The site considered here poses a mixed chemical problem: a binder has to satisfy the exposed backbone groups of a β-strand while fitting a surface where aromatic side chains lie among acidic and basic ones. The target is an Lrp/AsnC ligand binding domain-containing protein from an unclassified Halomonas, and the sequence may represent only one domain of it. The binder is a nanobody (VHH). Every structure and every effect on binding described here is a computer prediction, not a measurement.

Target sequence: MITIFVEVRADKTHAADLEALKARFSGPEIQQCYYVTGEADFMLVLLVPSMRRFQAICDALFHENPNVKWFRTLVALDRVKTSQEALPA

Starting nanobody: QVQLQESGGGLVQAGGSLRLSCAASGIIFSGNSVAWYRQTPGKQRERIAIILSDGSIDYVDSVKGRFTISRDDAKNTMYLQMNSLIPEDTAVYYCNLNNVRGGRHDLFWGRGTQVTVSS

Predicted starting complex, target first:
Amino acid sequence: MITIFVEVRADKTHAADLEALKARFSGPEIQQCYYVTGEADFMLVLLVPSMRRFQAICDALFHENPNVKWFRTLVALDRVKTSQEALPA
Amino acid sequence: QVQLQESGGGLVQAGGSLRLSCAASGIIFSGNSVAWYRQTPGKQRERIAIILSDGSIDYVDSVKGRFTISRDDAKNTMYLQMNSLIPEDTAVYYCNLNNVRGGRHDLFWGRGTQVTVSS
Repeated sequence: MITIFVEVRADKTHAADLEALKARFSGPEIQQCYYVTGEADFMLVLLVPSMRRFQAICDALFHENPNVKWFRTLVALDRVKTSQEALPA
Repeated sequence: QVQLQESGGGLVQAGGSLRLSCAASGIIFSGNSVAWYRQTPGKQRERIAIILSDGSIDYVDSVKGRFTISRDDAKNTMYLQMNSLIPEDTAVYYCNLNNVRGGRHDLFWGRGTQVTVSS
């Protein structure tokens, strides 16, 4: 399994347009989806069995969606630390 | 500002031919992935032909042998030669450019041109 991070920038950013994008980011390989600050609008964490499957996901979610202005992919080379424990304030 | 402008759409009889053009400003086609998509009402856009950044070309099966994608770098223009048209080819056709740098994909679309194939 391969972990891939994807930043997504929307072209249209009215509330209805963003909700439509959020609704499309619901497939089983999408482990996490965040609406973020900065240059991108969304940060996705995908877990995929192959780069071939990842390309198919890119086609469906990004290339075929006219509201995706740009996306950026980062393939995780190693799992240095993955923790979900709550930290005390 | 990047702009893509399609032209060459229209009404044509089944069995006929059309040539679509897409001119770009603010970005060059050379070195980028460039593609033609089409869309019918109520359906998602479908990529039908692509020139990848390495120059390799691919088509979906439904147009293979009938459509030819090409690029004229001197004119910064992409073409789709559409032969042996059938009514199922009726759609809005979109020019698309994917600029890839460092894992980032910047996606650009034209406004589309209508192709109508009458029986």

Residues are numbered sequentially along each chain, not by an antibody scheme. In the starting model, the nanobody's CDR3 runs alongside a target strand, with backbone hydrogen bonds from Gly103, His105 and Leu107 to target Thr73, Phe71 and Lys69, respectively. From the nanobody framework, Tyr37 rests against target Glu64, Arg45 and Trp109 meet target Pro66, Gln44 hydrogen bonds to target Arg24, and Arg47 forms a salt bridge with target Asp59. All edits are in the nanobody. Each variant is compared with the parent sequence, meaning the best design up to that point.

The variant Asn98Arg/Arg104Lys/Asp106Glu/Leu107Ile ranks worse than the starting design. Within CDR3, Arg98 gains a hydrogen bond to target His63, which Asn98 only grazes. Lys104 keeps the salt bridge to target Glu39, and Glu106 still lies against target Trp70. Ile107 holds the backbone bond and the contact with target Phe71, but loses leucine's contacts with target His63 and Val68. That loss may outweigh the new hydrogen bond, although the edits cannot be judged separately.

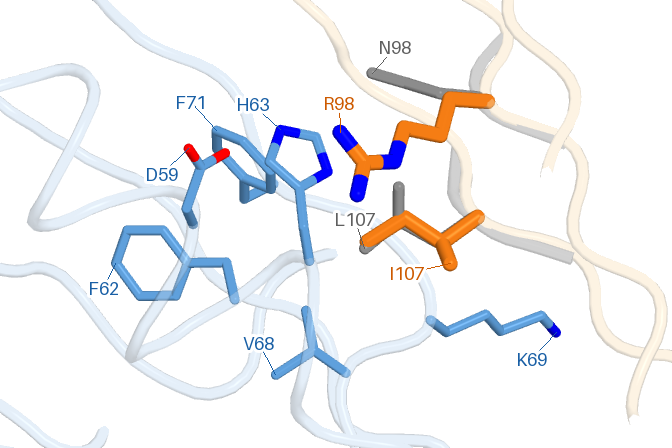
Leu107Ile and Asn98Arg near target His63, Val68 and Phe71, with old side chains in gray, new ones in orange and target residues in blue. These views use one predicted model apiece and draw its polar contacts as dashes; the discussion ignores those that don't recur across predictions.

Arg104Val is strongly disfavored by the calculation. In the parent sequence, this arginine lies across target Trp70 and Arg72 and reaches target Glu39 with its charged tip. With valine, the complex cannot be modelled reliably. A short, branched side chain offers neither the reach nor the charge, and either loss could matter.

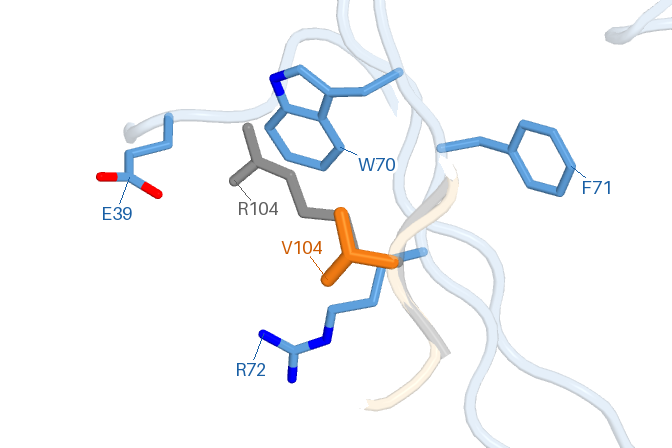
Arg104Val with target Glu39, Trp70, Phe71 and Arg72.

Asp106Val also ranks far worse. The CDR3 aspartate rests against target Trp70, so a nonpolar replacement is chemically plausible, yet no dependable binding mode emerges. The aspartate's contact does not explain so large an effect.

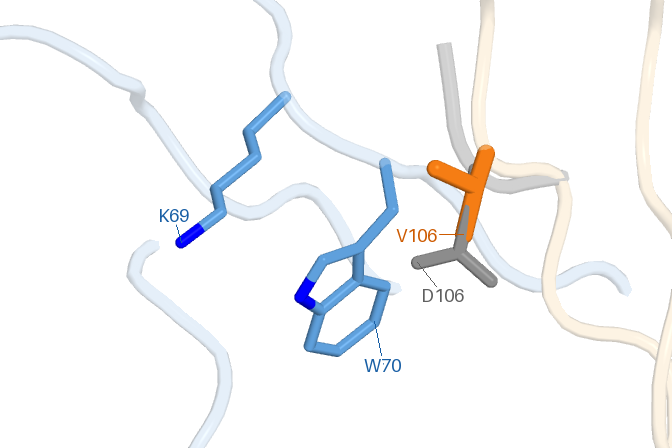
Asp106Val beside target Lys69 and Trp70.

Leu107Gln is computed to be very unfavorable. Leucine sits against target His63, Val68 and Phe71, a largely nonpolar patch between a helix and the strand. The glutamine variant has no trustworthy placement on the target, perhaps because its amide would give up water without finding suitable hydrogen-bond partners.

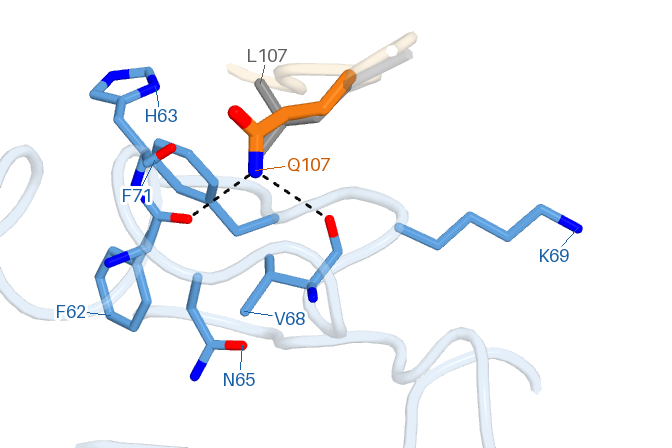
Leu107Gln among target Phe62, His63, Val68 and Phe71.

With Leu107Met, the design ranks worse. Methionine touches the same target residues as leucine and preserves the backbone bond to target Lys69, so the contacts alone do not account for the decline. Its flexible, unbranched chain may fit less snugly or cost more to hold still.

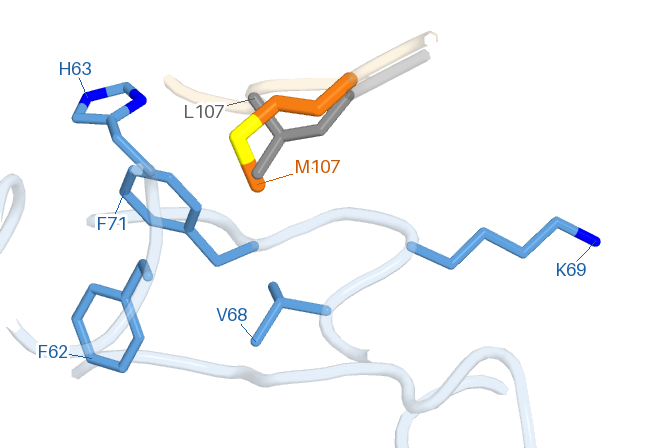
Leu107Met with target His63, Val68, Lys69 and Phe71.

The calculation strongly disfavors Leu107Val, and leaves the nanobody's position uncertain. Valine is nonpolar, but it is shorter than leucine and branches next to the backbone. It probably cannot span the patch from target Phe71 to His63, which suggests that hydrophobicity alone is insufficient here.

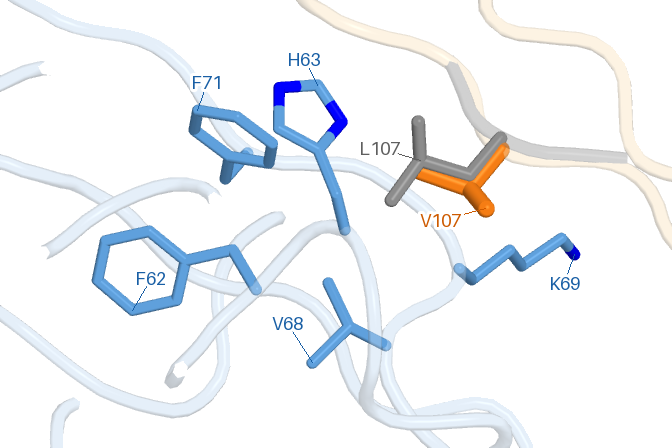
Leu107Val facing target His63, Val68 and Phe71.

Asp106Asn ranks worse than the parent sequence. The neutral amide only brushes target Lys69 and Trp70, whereas aspartate sits firmly against the tryptophan. Elsewhere, nanobody Tyr37 picks up a contact with target His63. The looser fit on Trp70 may contribute to the result, and the added framework contact does not make up the difference.

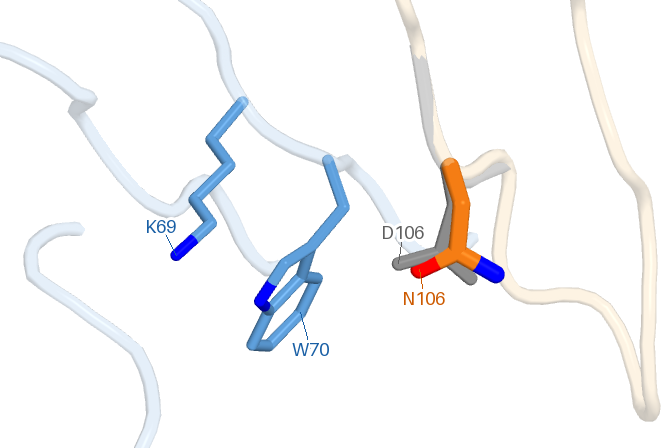
Asp106Asn next to target Lys69 and Trp70.

Gly103Asn is favored by the calculation and enters the parent sequence. Glycine offers only its backbone bond to target Thr73. Asparagine keeps that bond, adds a hydrogen bond from its side chain to the Thr73 backbone, and lies against target Arg72 and Thr73. A small amide is well suited to an exposed strand edge, and it probably helps secure this end of the pairing.

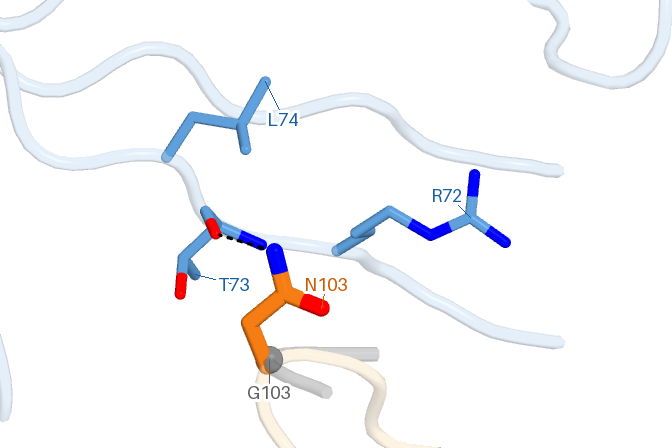
Gly103Asn alongside target Arg72, Thr73 and Leu74.

The combination Asn98Val/Asn103Glu/Arg104Asn/Asp106Asn ranks far worse than the new parent sequence, with no reliable model of the complex. It replaces the amide that bonds to target Thr73, removes the long cation that reaches target Glu39, and repeats an edit at 106 that is unfavorable alone in the starting design. Any of these could contribute, as could the change at 98 near target His63.

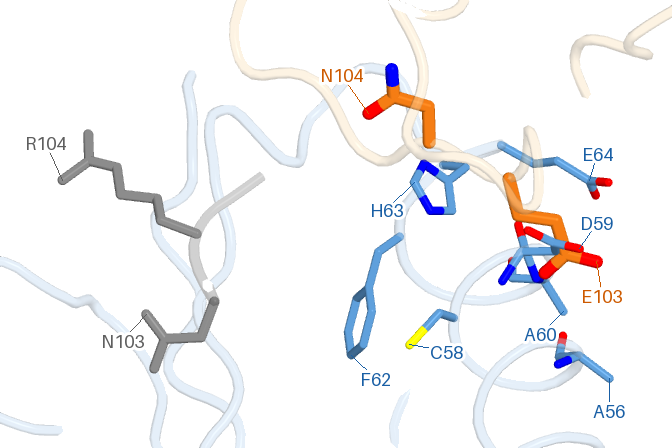
Asn103Glu and Arg104Asn, with the variant laid onto the earlier design's pose and target Asp59, Phe62, His63 and Glu64 among the residues drawn.

Asn98Leu/Arg104Lys/Asp106Ile/Leu107Arg is likewise computed to be highly unfavorable. The arrangement of the two chains is too uncertain to assign new contacts. Arginine at 107 would bring a charge to the patch that leucine covers on target Val68 and Phe71. That makes it a reasonable suspect, but this variant does not isolate it.

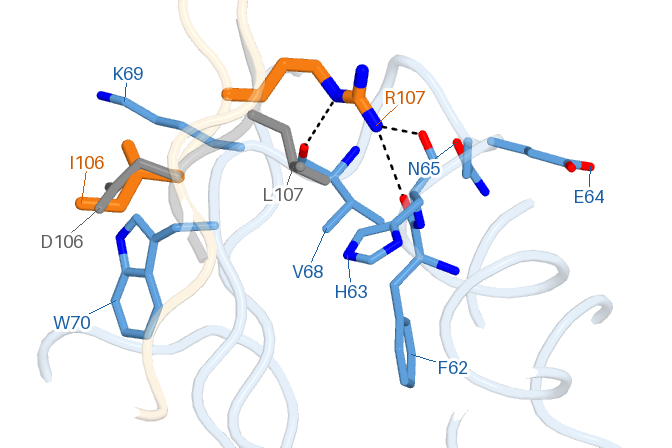
Leu107Arg and Asp106Ile near target His63, Val68, Lys69 and Trp70.

Asp106Val, now made in the parent sequence containing Asn103, ranks worse. This time the complex can be modelled, and valine lies against target Trp70 as aspartate does. The contacts give no clear reason for the penalty. It is milder than in the starting design, possibly because Asn103 helps hold the strand pairing together.

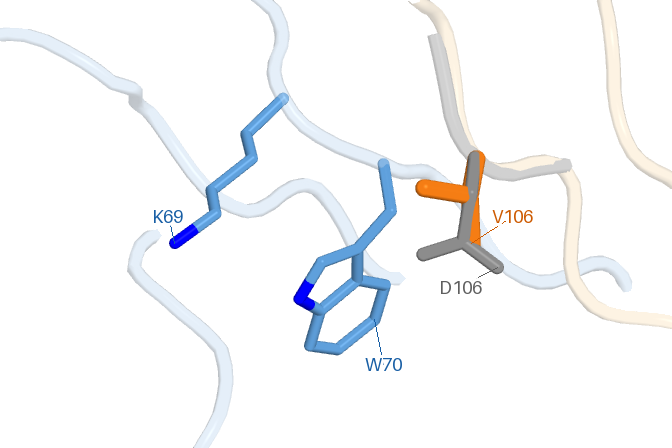
Asp106Val with target Lys69 and Trp70.

Arg104Lys on its own is disfavored. Lysine still lies along target Trp70 and Arg72 and, like arginine in this parent sequence, brings a positive charge close to that of Arg72. The salt bridge to target Glu39 disappears, however. In this background, the shorter side chain may bear the repulsion without the compensating attraction.

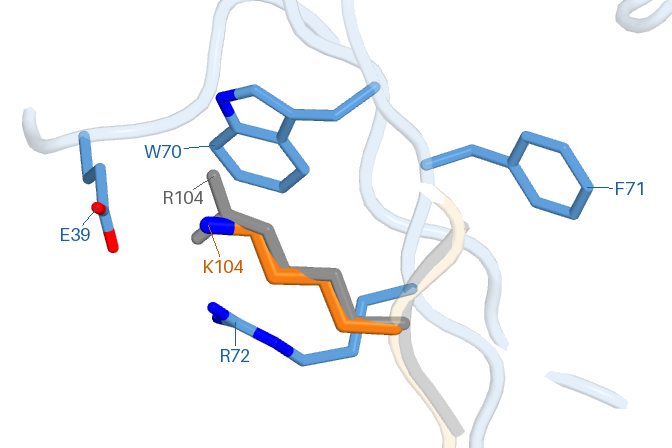
Arg104Lys near target Glu39, Trp70 and Arg72.

Leu107Trp ranks far worse and yields no credible docked arrangement. The indole is much larger and more rigid than leucine, and may not fit against target His63, Val68 and Phe71 while the backbone stays bonded to target Lys69. Taken with the valine and methionine variants, it suggests a narrow tolerance for size and shape.

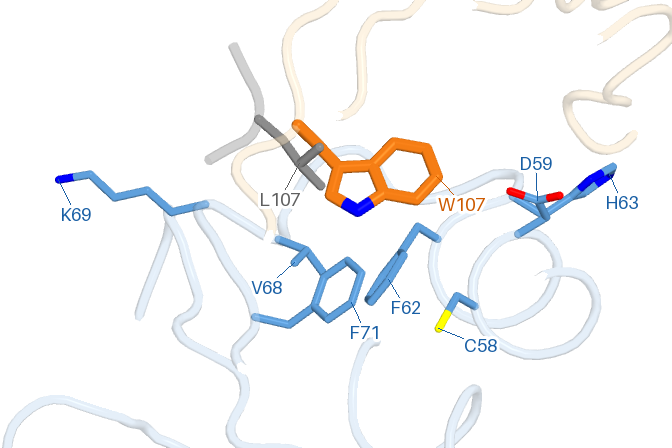
Leu107Trp with target Phe62, His63, Val68 and Phe71.

Ser33Asn is computed to be favorable and is carried forward alongside Asn103. This CDR1 position makes no persistent contact with the target as either serine or asparagine, so the interface contacts do not explain the gain. An indirect effect on the nanobody's loops is possible.

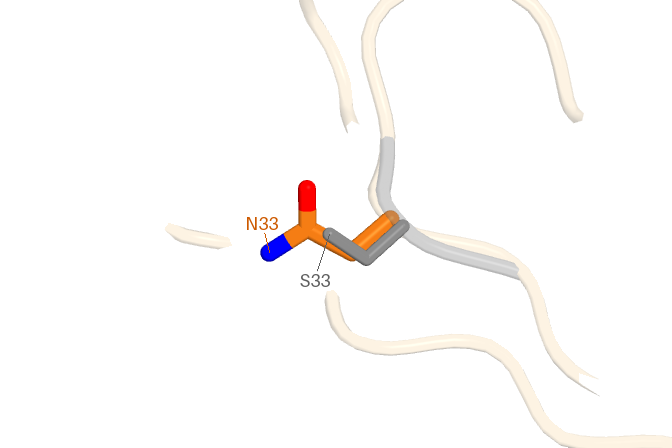
Ser33Asn, with no target residue close enough to be drawn.

Ser56Gly/Asn98Asp/Arg104Lys/Asp106Val ranks better, and all four edits join the parent sequence. Position 56, in CDR2, has no lasting target contact before or after, and Asp98 skims target His63 as asparagine does. Lys104 stays against target Trp70 and Arg72, close to the latter's positive charge, and gives up the bridge to target Glu39. Val106 keeps the contact with Trp70. These contacts do not explain the improvement, and no single edit can take the credit. Arg104Lys and Asp106Val are each unfavorable alone in earlier backgrounds, so their effects may depend on each other or on the remaining changes.

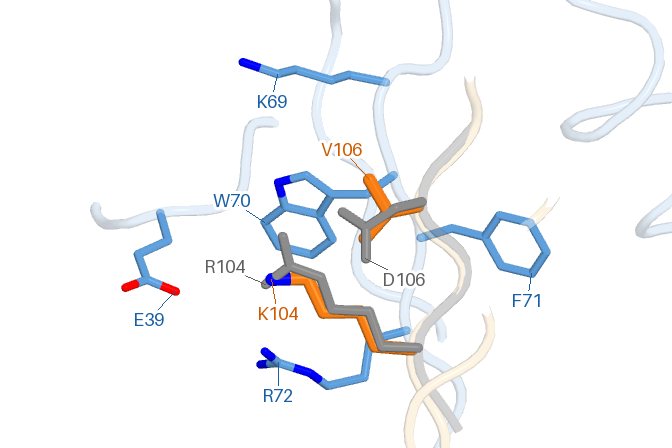
Arg104Lys and Asp106Val with target Glu39, Lys69, Trp70 and Arg72.

The reversion Lys104Arg is strongly disfavored by the calculation. Arginine restores the salt bridge to target Glu39 and keeps the contacts with target Trp70 and Arg72, so nothing in the contacts accounts for the drop. The preference between the two cations has reversed with the surrounding sequence. An extra salt bridge in a model is therefore no guarantee of stronger predicted binding.

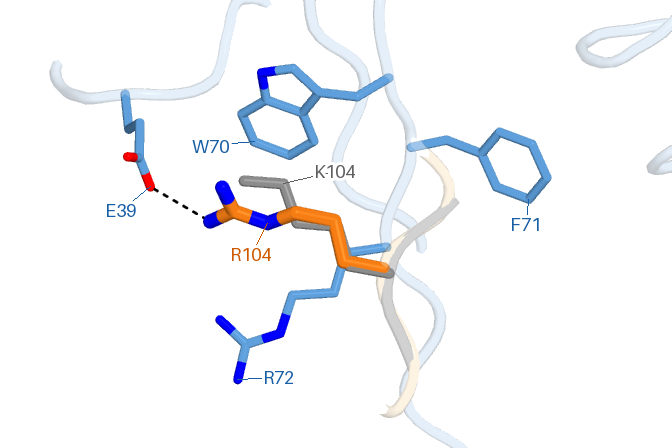
Lys104Arg beside target Glu39, Trp70 and Arg72.

Asp98Leu/Asn103Glu/His105Phe/Val106Tyr ranks far worse. Leu98 remains at the fringe of target His63, Phe105 keeps histidine's backbone bond and contact with target Phe71, and Tyr106 lies against target Trp70. Glu103 retains the backbone pairing and still touches target Arg72, but loses asparagine's side-chain hydrogen bond and close fit to target Thr73. Meanwhile, nanobody Lys104 gains a salt bridge to target Glu39 and is no longer close to the charge of Arg72. The losses at Thr73 are a plausible cause, though the other edits may share responsibility.

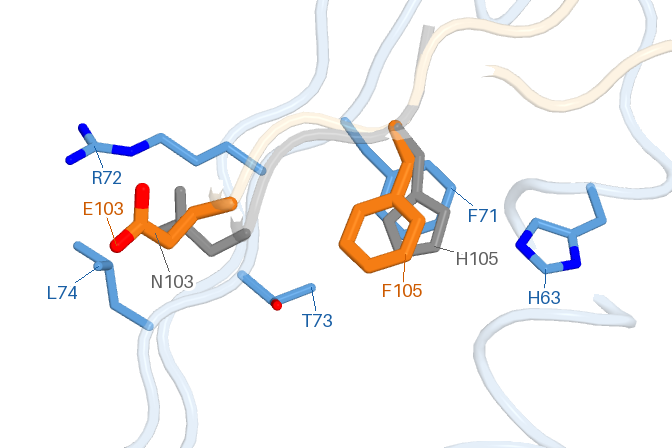
Asn103Glu and His105Phe with target Phe71, Arg72, Thr73 and Leu74.

The best design overall carries Ser33Asn/Ser56Gly/Asn98Asp/Gly103Asn/Arg104Lys/Asp106Val. It ranks far better than the starting design, and its interface is predicted with confidence.

Final nanobody: QVQLQESGGGLVQAGGSLRLSCAASGIIFSGNNVAWYRQTPGKQRERIAIILSDGGIDYVDSVKGRFTISRDDAKNTMYLQMNSLIPEDTAVYYCNLDNVRGNKHVLFWGRGTQVTVSS

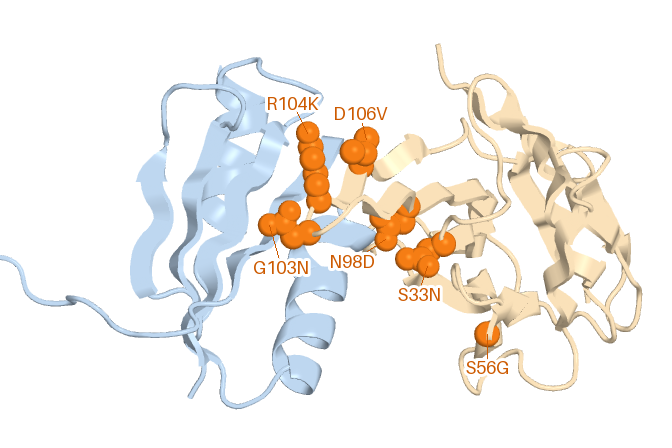
The whole final complex, with the target in pale blue, the binder in pale orange and the side chains that differ from the start as orange spheres.

For this target, the predictions favor a CDR3 that pairs with the strand through backbone bonds from nanobody positions 103, 105 and 107 to target Thr73, Phe71 and Lys69. Position 103 does best with asparagine, whose small amide can also bond to the target backbone. Position 107 favors leucine against target His63, Val68 and Phe71, and the shorter, bulkier, more flexible and more polar replacements all fare worse. His105 lies against target Phe71, although it is never varied alone. The unedited framework completes the modelled interface, with Tyr37 on target Glu64, Arg45 and Trp109 on target Pro66, and Arg47 paired with target Asp59.

Over target Trp70 and Arg72, the predictions favor a long, positively charged side chain at nanobody position 104 and a compact one at 106. The exact choice depends on context: arginine and aspartate do better in the earlier backgrounds, while lysine and valine belong to the best design, together with Asn33, Gly56 and Asp98. The calculations argue against shortening the side chain at 104, replacing Leu107, or choosing an edit simply because it adds a salt bridge to target Glu39.